Interviewer: The target is an outer membrane protein from Hymenobacter, possibly just one domain of it: MAEVLALLRQNPQLRLAVQGHTDNVGTAARNQQLSDDRASAVVTELTQAGIAAGRLQTAGFGQTKPLADNSTEEGRAKNRRVELVKL

The starting binder is an antibody Fv: VH: QVQLQESGPGLVKPSETLSVTCTVSGGSISSVLVEWGWIRQPPGKGLEWIGSIEPLGSTDYNPSLKSRVTISVDTSKNQFSLKLSSVTAADTAVYYCAREVPTVDEENLRLGGSYIDHWGQGTLVTVSS VL: DIQMTQSPSTLSASVGDSVTITCRASQSIDNYLAWYQQKPGKAPKLLIYKASTLESGVPSRFSGSGSGTEFTLTISSLQPDDFATYYCQQYYSVPYTFGQGTKLEIK

Modelled complex:
Amino acid sequence: MAEVLALLRQNPQLRLAVQGHTDNVGTAARNQQLSDDRASAVVTELTQAGIAAGRLQTAGFGQTKPLADNSTEEGRAKNRRVELVKL
Amino acid sequence: QVQLQESGPGLVKPSETLSVTCTVSGGSISSVLVEWGWIRQPPGKGLEWIGSIEPLGSTDYNPSLKSRVTISVDTSKNQFSLKLSSVTAADTAVYYCAREVPTVDEENLRLGGSYIDHWGQGTLVTVSS
Amino acid sequence: DIQMTQSPSTLSASVGDSVTITCRASQSIDNYLAWYQQKPGKAPKLLIYKASTLESGVPSRFSGSGSGTEFTLTISSLQPDDFATYYCQQYYSVPYTFGQGTKLEIK
Repeated sequence: MAEVLALLRQNPQLRLAVQGHTDNVGTAARNQQLSDDRASAVVTELTQAGIAAGRLQTAGFGQTKPLADNSTEEGRAKNRRVELVKL
Repeated sequence: QVQLQESGPGLVKPSETLSVTCTVSGGSISSVLVEWGWIRQPPGKGLEWIGSIEPLGSTDYNPSLKSRVTISVDTSKNQFSLKLSSVTAADTAVYYCAREVPTVDEENLRLGGSYIDHWGQGTLVTVSS
Repeated sequence: DIQMTQSPSTLSASVGDSVTITCRASQSIDNYLAWYQQKPGKAPKLLIYKASTLESGVPSRFSGSGSGTEFTLTISSLQPDDFATYYCQQYYSVPYTFGQGTKLEIK
């Protein structure tokens, strides 16, 4: 991940919450787990690349925070996302 | 340095399934910070994005092909694969595998869509009786 | 789907010229636009992403600009190696779509 790593390397004081999100396909429980796993995998890879663990937090939101209409494939694709929130 | 190489049969009969495999070297296919895509180019024509997969198994497919396309990952071999079912002559093309990089949207602080930073060399697949 | 229209389809120029290729999107794609160069028999190569960010190792005579719906690729002081086909691609939303291509030919 060149862009996320580059952002964190170029801004040494930046702290981020990595937030996973899903579309609404599947159960809410499965989607919560998927979003947790995705956020955790991103943070693990960033820390293995040298980003200090204290700069990063994780959260999974499953399907609970849609950006777009889940009734279309385009909307579902937009909902399958990772958000980066300043801490 | 990441390198991508396509392999598979160059000739497929109509109505059968086209299958191409991409072998990744110089990087891990399990990196959740990138995605893996397929693009095709009919001879003498432009480029068409087929779809992509990320290592945890989520896929995005071009709706024009979605009913016929499957993209999968084999982490043990550091490979990902394309299958396109029920092919016709219109599916004759050079098939490229690609590493896709999600964009960081600095205004909204989210990962956006992905551009391609590495392409395989391409493999021609001809659909012919 | 977001349609990408390139112009011109073919462009003839001489070594040393400055040329501009235009790419237009059917709706706003912010700056989610990439430019690729493709030579005959070869895979495309990334030149520019985020509309104006030059990929590592790409000569500085390549530059990109634009946002929203109108984008340009400019190649100043053309070199023999620059004669190729150029494609833009939007990656704002799936399906990601390419322009039809612009063939840059030696005059």

Where do they meet?

Designer: The heavy chain (HC) lies against the target helix carrying R38 and E45, while its CDR-H3 reaches E3 and V4 and pairs with the strand at V82 and L84. The light chain (LC) touches E3. Numbering is sequential along each chain, and residues without HC or LC are the target's. All structures and binding effects here are computed predictions, not experimental measurements.

Interviewer: The first candidate is HC G112Y, in CDR-H3. What happens?

Designer: The modelled interface improves, and this becomes the baseline. Glycine has no steady contact, whereas tyrosine packs against K78 and hydrogen-bonds to it, plausibly filling unused space. LC S93 also gains a hydrogen bond to E74.

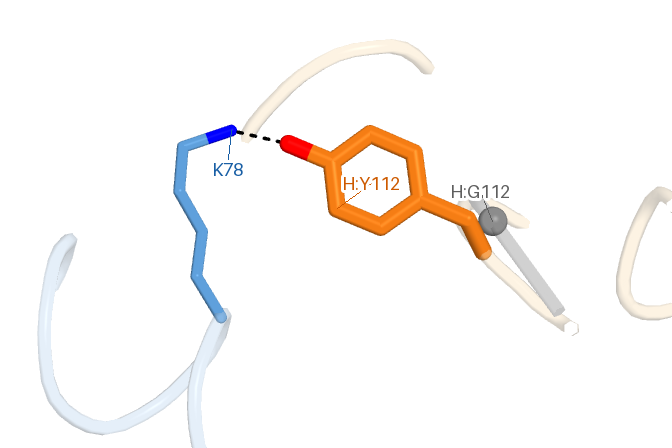
HC G112Y beside K78, with the old side chain gray, the new one orange and target residues blue. Only one of the repeated predictions is pictured each time, with dashes for its possible hydrogen bonds; the discussion ignores those that don't recur across predictions.

Interviewer: And HC L56D, in CDR-H2?

Designer: The modelled interface deteriorates sharply, so leucine stays. It packs against R38, but with aspartate no reliable pose emerges. A carboxylate might seem to suit arginine, yet it probably sacrifices nonpolar packing and may be repelled by nearby D37.

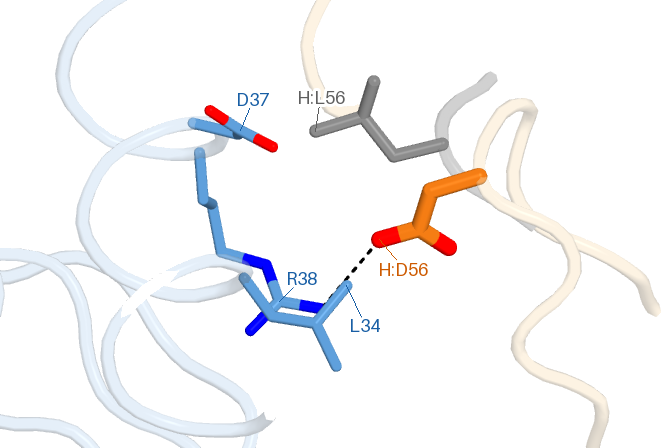
HC L56D with target L34, D37 and R38.

Interviewer: What about HC G113N, in CDR-H3?

Designer: The modelled interface deteriorates, and the baseline stands. Neither residue holds a steady target contact, so the effect looks indirect. LC V94 gains packing on E73 and E74, but HC L33 leaves E45, and hydrogen bonds from HC Y115 to E3 and LC S93 to E74 disappear.

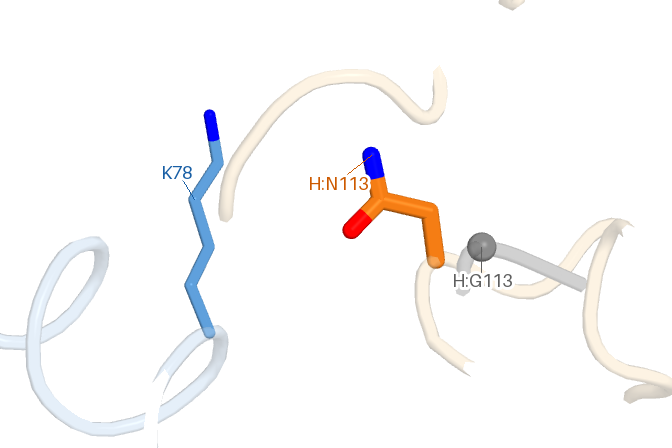
HC G113N near target K78.

Interviewer: Suppose HC T59S, in CDR-H2, comes with LC S93Y, in CDR-L3?

Designer: With that pair the modelled interface deteriorates, and neither is kept. HC position 59 loses its faint contact with R80, while the LC tyrosine trades serine's hydrogen bond to E74 for packing on E74 and K78. Either change could be responsible.

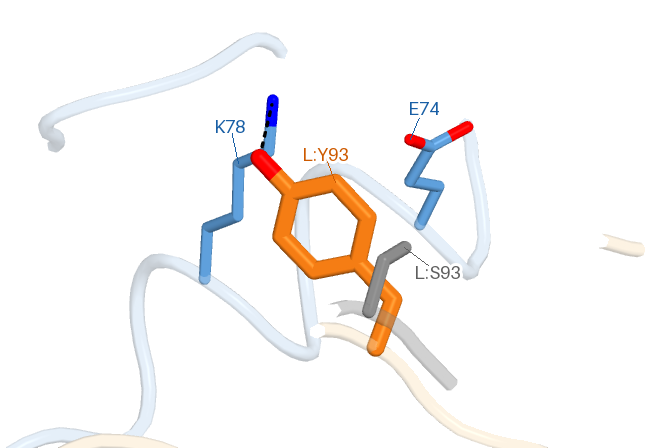
LC S93Y with target E74 and K78.

Interviewer: How do HC V32M, L33R and R110M fare together?

Designer: The modelled interface deteriorates greatly, with no dependable pose, so all are dropped. In the baseline, CDR-H1 residues HC V32 and L33 pack on the helix around V42, and HC R110 in CDR-H3 forms a salt bridge with E83. Putting charge on that nonpolar helix patch could be costly, but the substitutions cannot be separated.

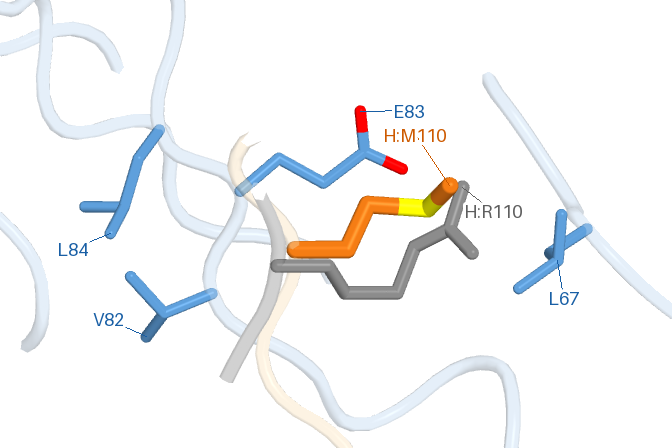
HC R110M, overlaid on the baseline pose, with target L67, V82, E83 and L84.

Interviewer: Take HC V104F with HC G113N, both in CDR-H3.

Designer: Here the modelled interface improves, giving a new baseline with both. Valine packs on E3 and V4; phenylalanine gives up a backbone hydrogen bond to E3 but also reaches L7 and L84. The pose shifts, CDR-H1 lets go of E45, and HC Y112 packs on R81. HC N113 still has no steady contact and was unfavorable alone, so the ring filling a hydrophobic patch is the likely benefit.

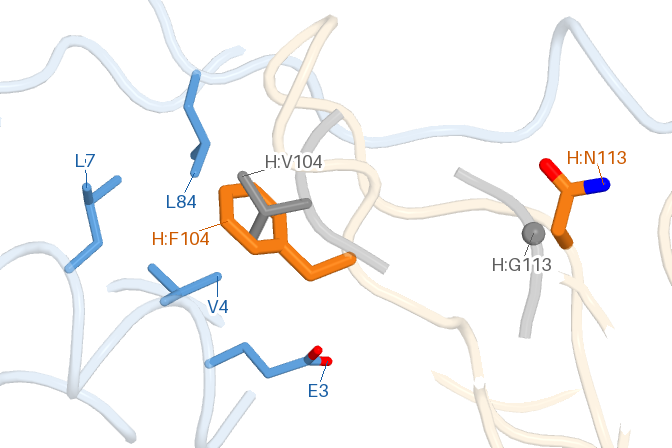
HC V104F and G113N, with target E3, V4, L7 and L84.

Interviewer: What does LC V94L do in CDR-L3?

Designer: The modelled interface is essentially unchanged, and valine remains. Leucine keeps the packing on E73 and A77 but loses E74, so the extra carbon appears to offer nothing.

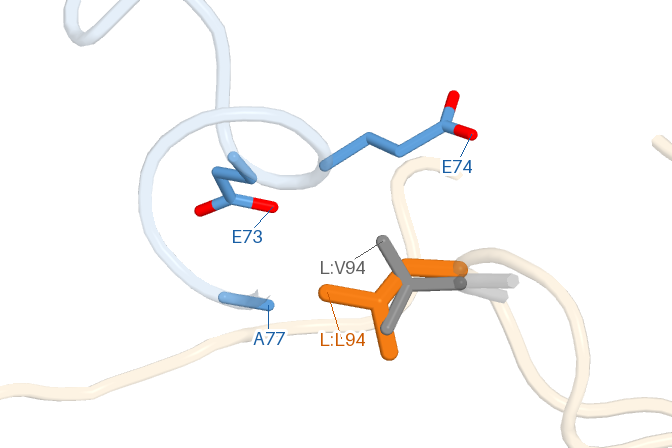
LC V94L with target E73, E74 and A77.

Interviewer: And removing a hydroxyl with HC Y112F?

Designer: The modelled interface holds about level, so the baseline keeps tyrosine. In this pose tyrosine packs on R81, and phenylalanine on both R81 and K78. That suggests the ring, lying against those long side chains, matters more than its hydroxyl.

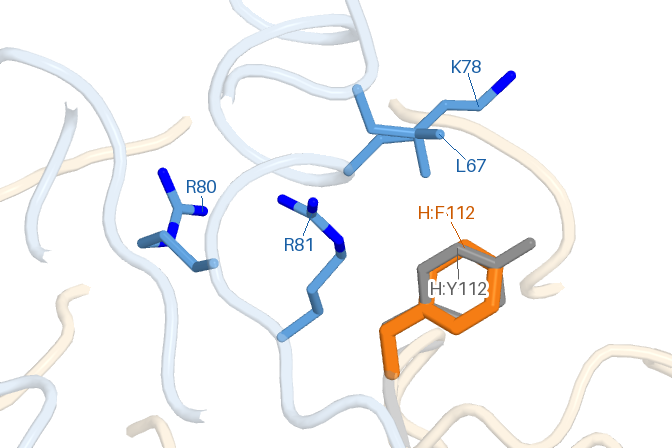
HC Y112F with target L67, K78, R80 and R81.

Interviewer: What about adding one with HC F104Y?

Designer: The modelled interface deteriorates markedly, and phenylalanine stays. Tyrosine still meets E3, V4 and L84 but loses L7, and HC L109 comes off K86. A hydroxyl probably fits poorly among these nonpolar side chains, where it would shed water without finding a partner.

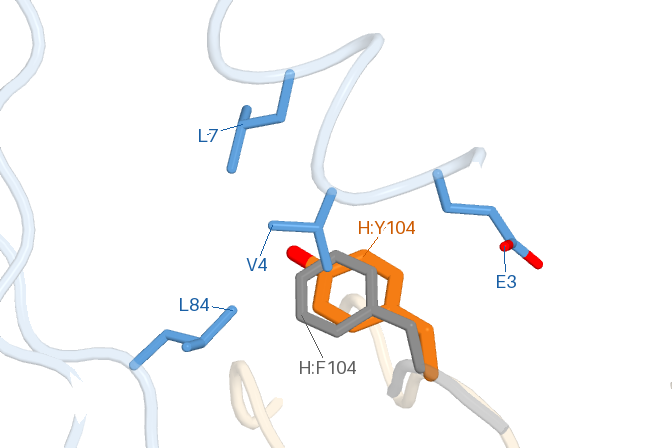
HC F104Y with target E3, V4, L7 and L84.

Interviewer: How does HC L56V with HC F104M compare?

Designer: The modelled interface deteriorates, leaving the baseline in place. At HC position 56, leucine now packs on R30 and L34, while valine reaches only L34. Methionine retains E3 and V4 but misses L7 and L84. Both sites lose packing, and the cost cannot be assigned to one.

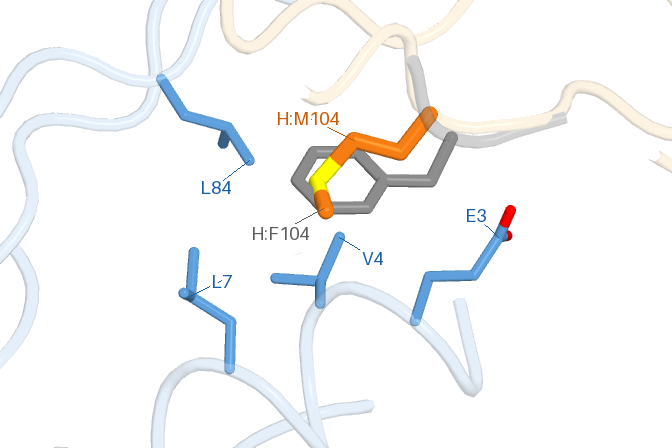
HC F104M with target E3, V4, L7 and L84.

Interviewer: And HC E54D, in CDR-H2?

Designer: Little changes in the modelled interface, and glutamate is retained. Aspartate preserves the salt bridge to R38. It loses packing on R80 but also avoids the like charge of D23, and those effects may cancel.

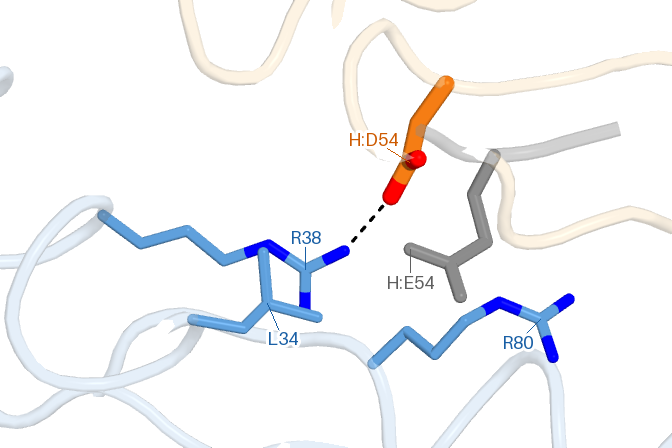
HC E54D with target L34, R38 and R80.

Interviewer: Consider HC F104G and Y112F with the framework substitution LC Y49R.

Designer: The modelled interface deteriorates severely, and the candidate is set aside without a credible pose. Glycine removes the ring that spans V4, L7 and L84, a plausible cause, since HC Y112F alone is neutral. But LC Y49, which only grazes E3, changes too, so the cause remains uncertain.

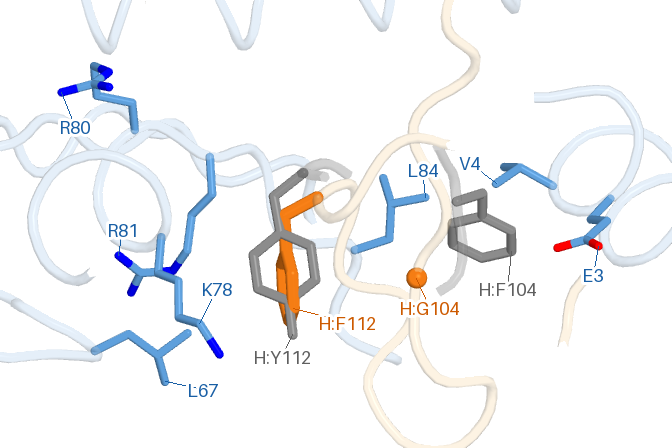
HC Y112F and F104G, with target residues including V4, L84, K78 and R81.

Interviewer: What comes of LC S93D?

Designer: The modelled interface improves greatly, and this is the new baseline. Serine packs on E74; aspartate keeps that contact and adds a salt bridge to K78. HC N113 and the backbone of LC Y92 now hydrogen-bond to K78 as well. The charge seems to hold the lysine where both chains can engage it, outweighing any repulsion from E74.

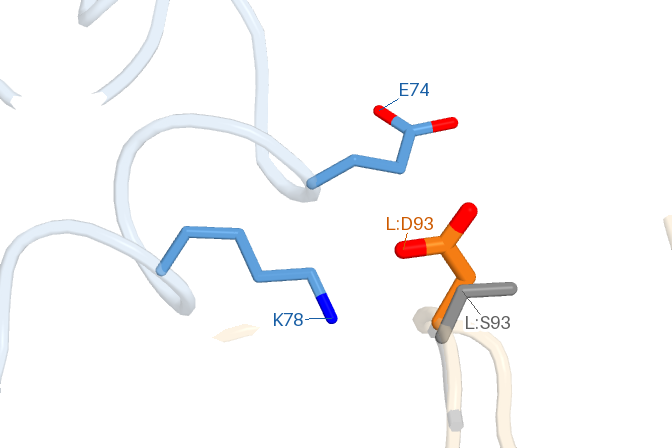
LC S93D with target E74 and K78.

Interviewer: And HC S58G, in CDR-H2?

Designer: That makes the modelled interface deteriorate, so serine stays. It hydrogen-bonds to D23 and packs on V25, and glycine does neither. HC L56 also loses R30, and HC Y112 loses L67, suggesting that this small side chain helps seat the binder.

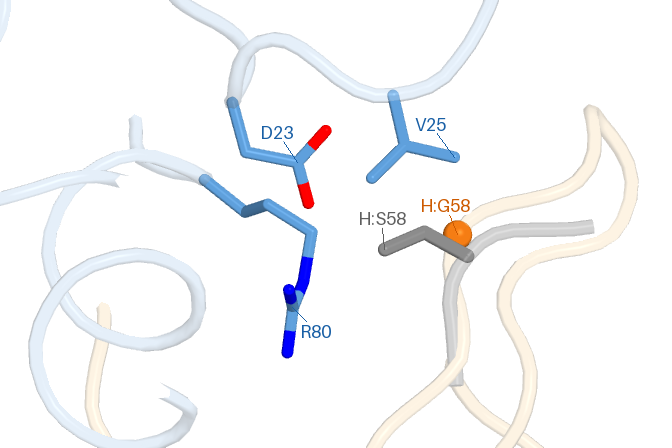
HC S58G with target D23, V25 and R80.

Interviewer: What about HC N108L and R110I in CDR-H3, with LC Y92Q in CDR-L3?

Designer: Together they improve the modelled interface, and all enter the baseline. Isoleucine packs on R81 and E83, giving up arginine's L67 contact and salt bridge to E83 but removing a positive charge beside R81. HC position 108 has no steady contact either way, and LC position 92 keeps its backbone bond to K78. Less repulsion may help, though no single substitution can be credited.

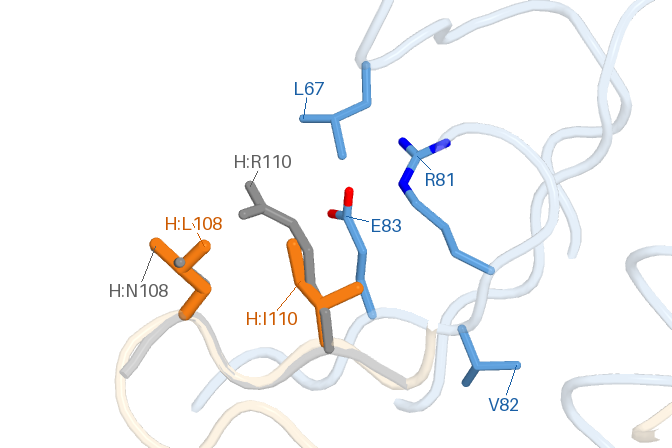
HC R110I and N108L, with target L67, R81, V82 and E83.

Interviewer: And HC V32N, in CDR-H1?

Designer: The modelled interface deteriorates, and valine is kept. It packs on L34, D37 and R38, with a backbone hydrogen bond to R38, whereas asparagine only packs on A41. Hydrogen bonds from HC S58 to R80 and HC Y61 to E73 also vanish. The polar amide seems less suited to this stretch of helix.

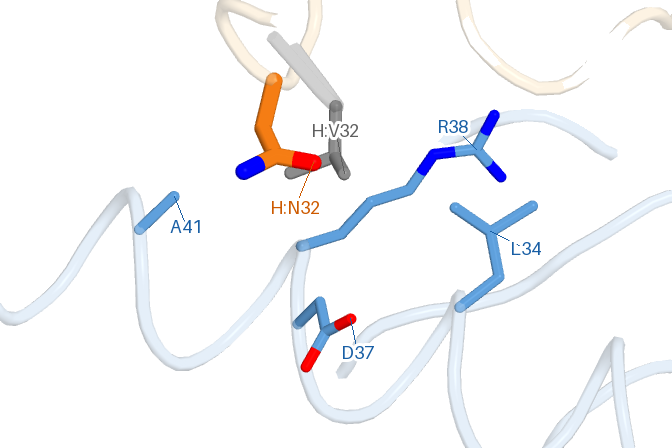
HC V32N with target L34, D37, R38 and A41.

Interviewer: Which design is best overall?

Designer: The one carrying HC V104F, N108L, R110I, G112Y and G113N with LC Y92Q and S93D. Its modelled interface is confidently placed and greatly improved over the start.

Its sequence is: VH: QVQLQESGPGLVKPSETLSVTCTVSGGSISSVLVEWGWIRQPPGKGLEWIGSIEPLGSTDYNPSLKSRVTISVDTSKNQFSLKLSSVTAADTAVYYCAREVPTFDEELLILYNSYIDHWGQGTLVTVSS VL: DIQMTQSPSTLSASVGDSVTITCRASQSIDNYLAWYQQKPGKAPKLLIYKASTLESGVPSRFSGSGSGTEFTLTISSLQPDDFATYYCQQYQDVPYTFGQGTKLEIK

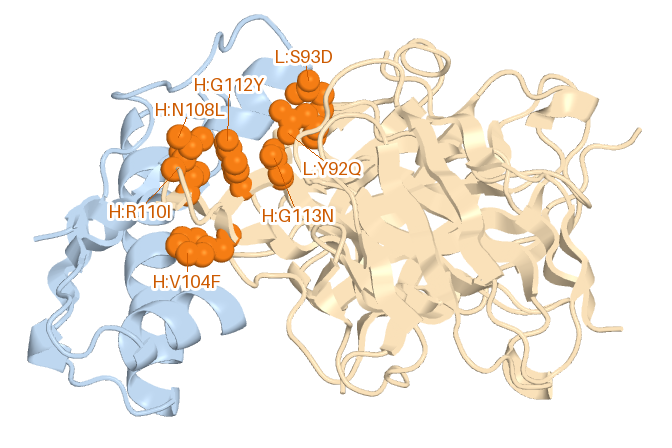
The final complex, with the target pale blue, the binder pale orange and side chains that differ from the start as orange spheres.

Interviewer: So what does this target want from a binder?

Designer: The predictions favor phenylalanine at HC 104 against V4, L7 and L84, an aromatic ring at HC 112, and aspartate at LC 93 facing K78. Between those HC rings, the backbones of HC L109 and L111 pair with the target strand. Along the helix, they favor nonpolar HC V32 and L56, with either acidic residue at HC 54 for R38, and serine at HC 58 for D23 and R80. They argue against a hydroxyl on the HC 104 ring, aspartate at HC 56, asparagine at HC 32 and glycine at HC 58.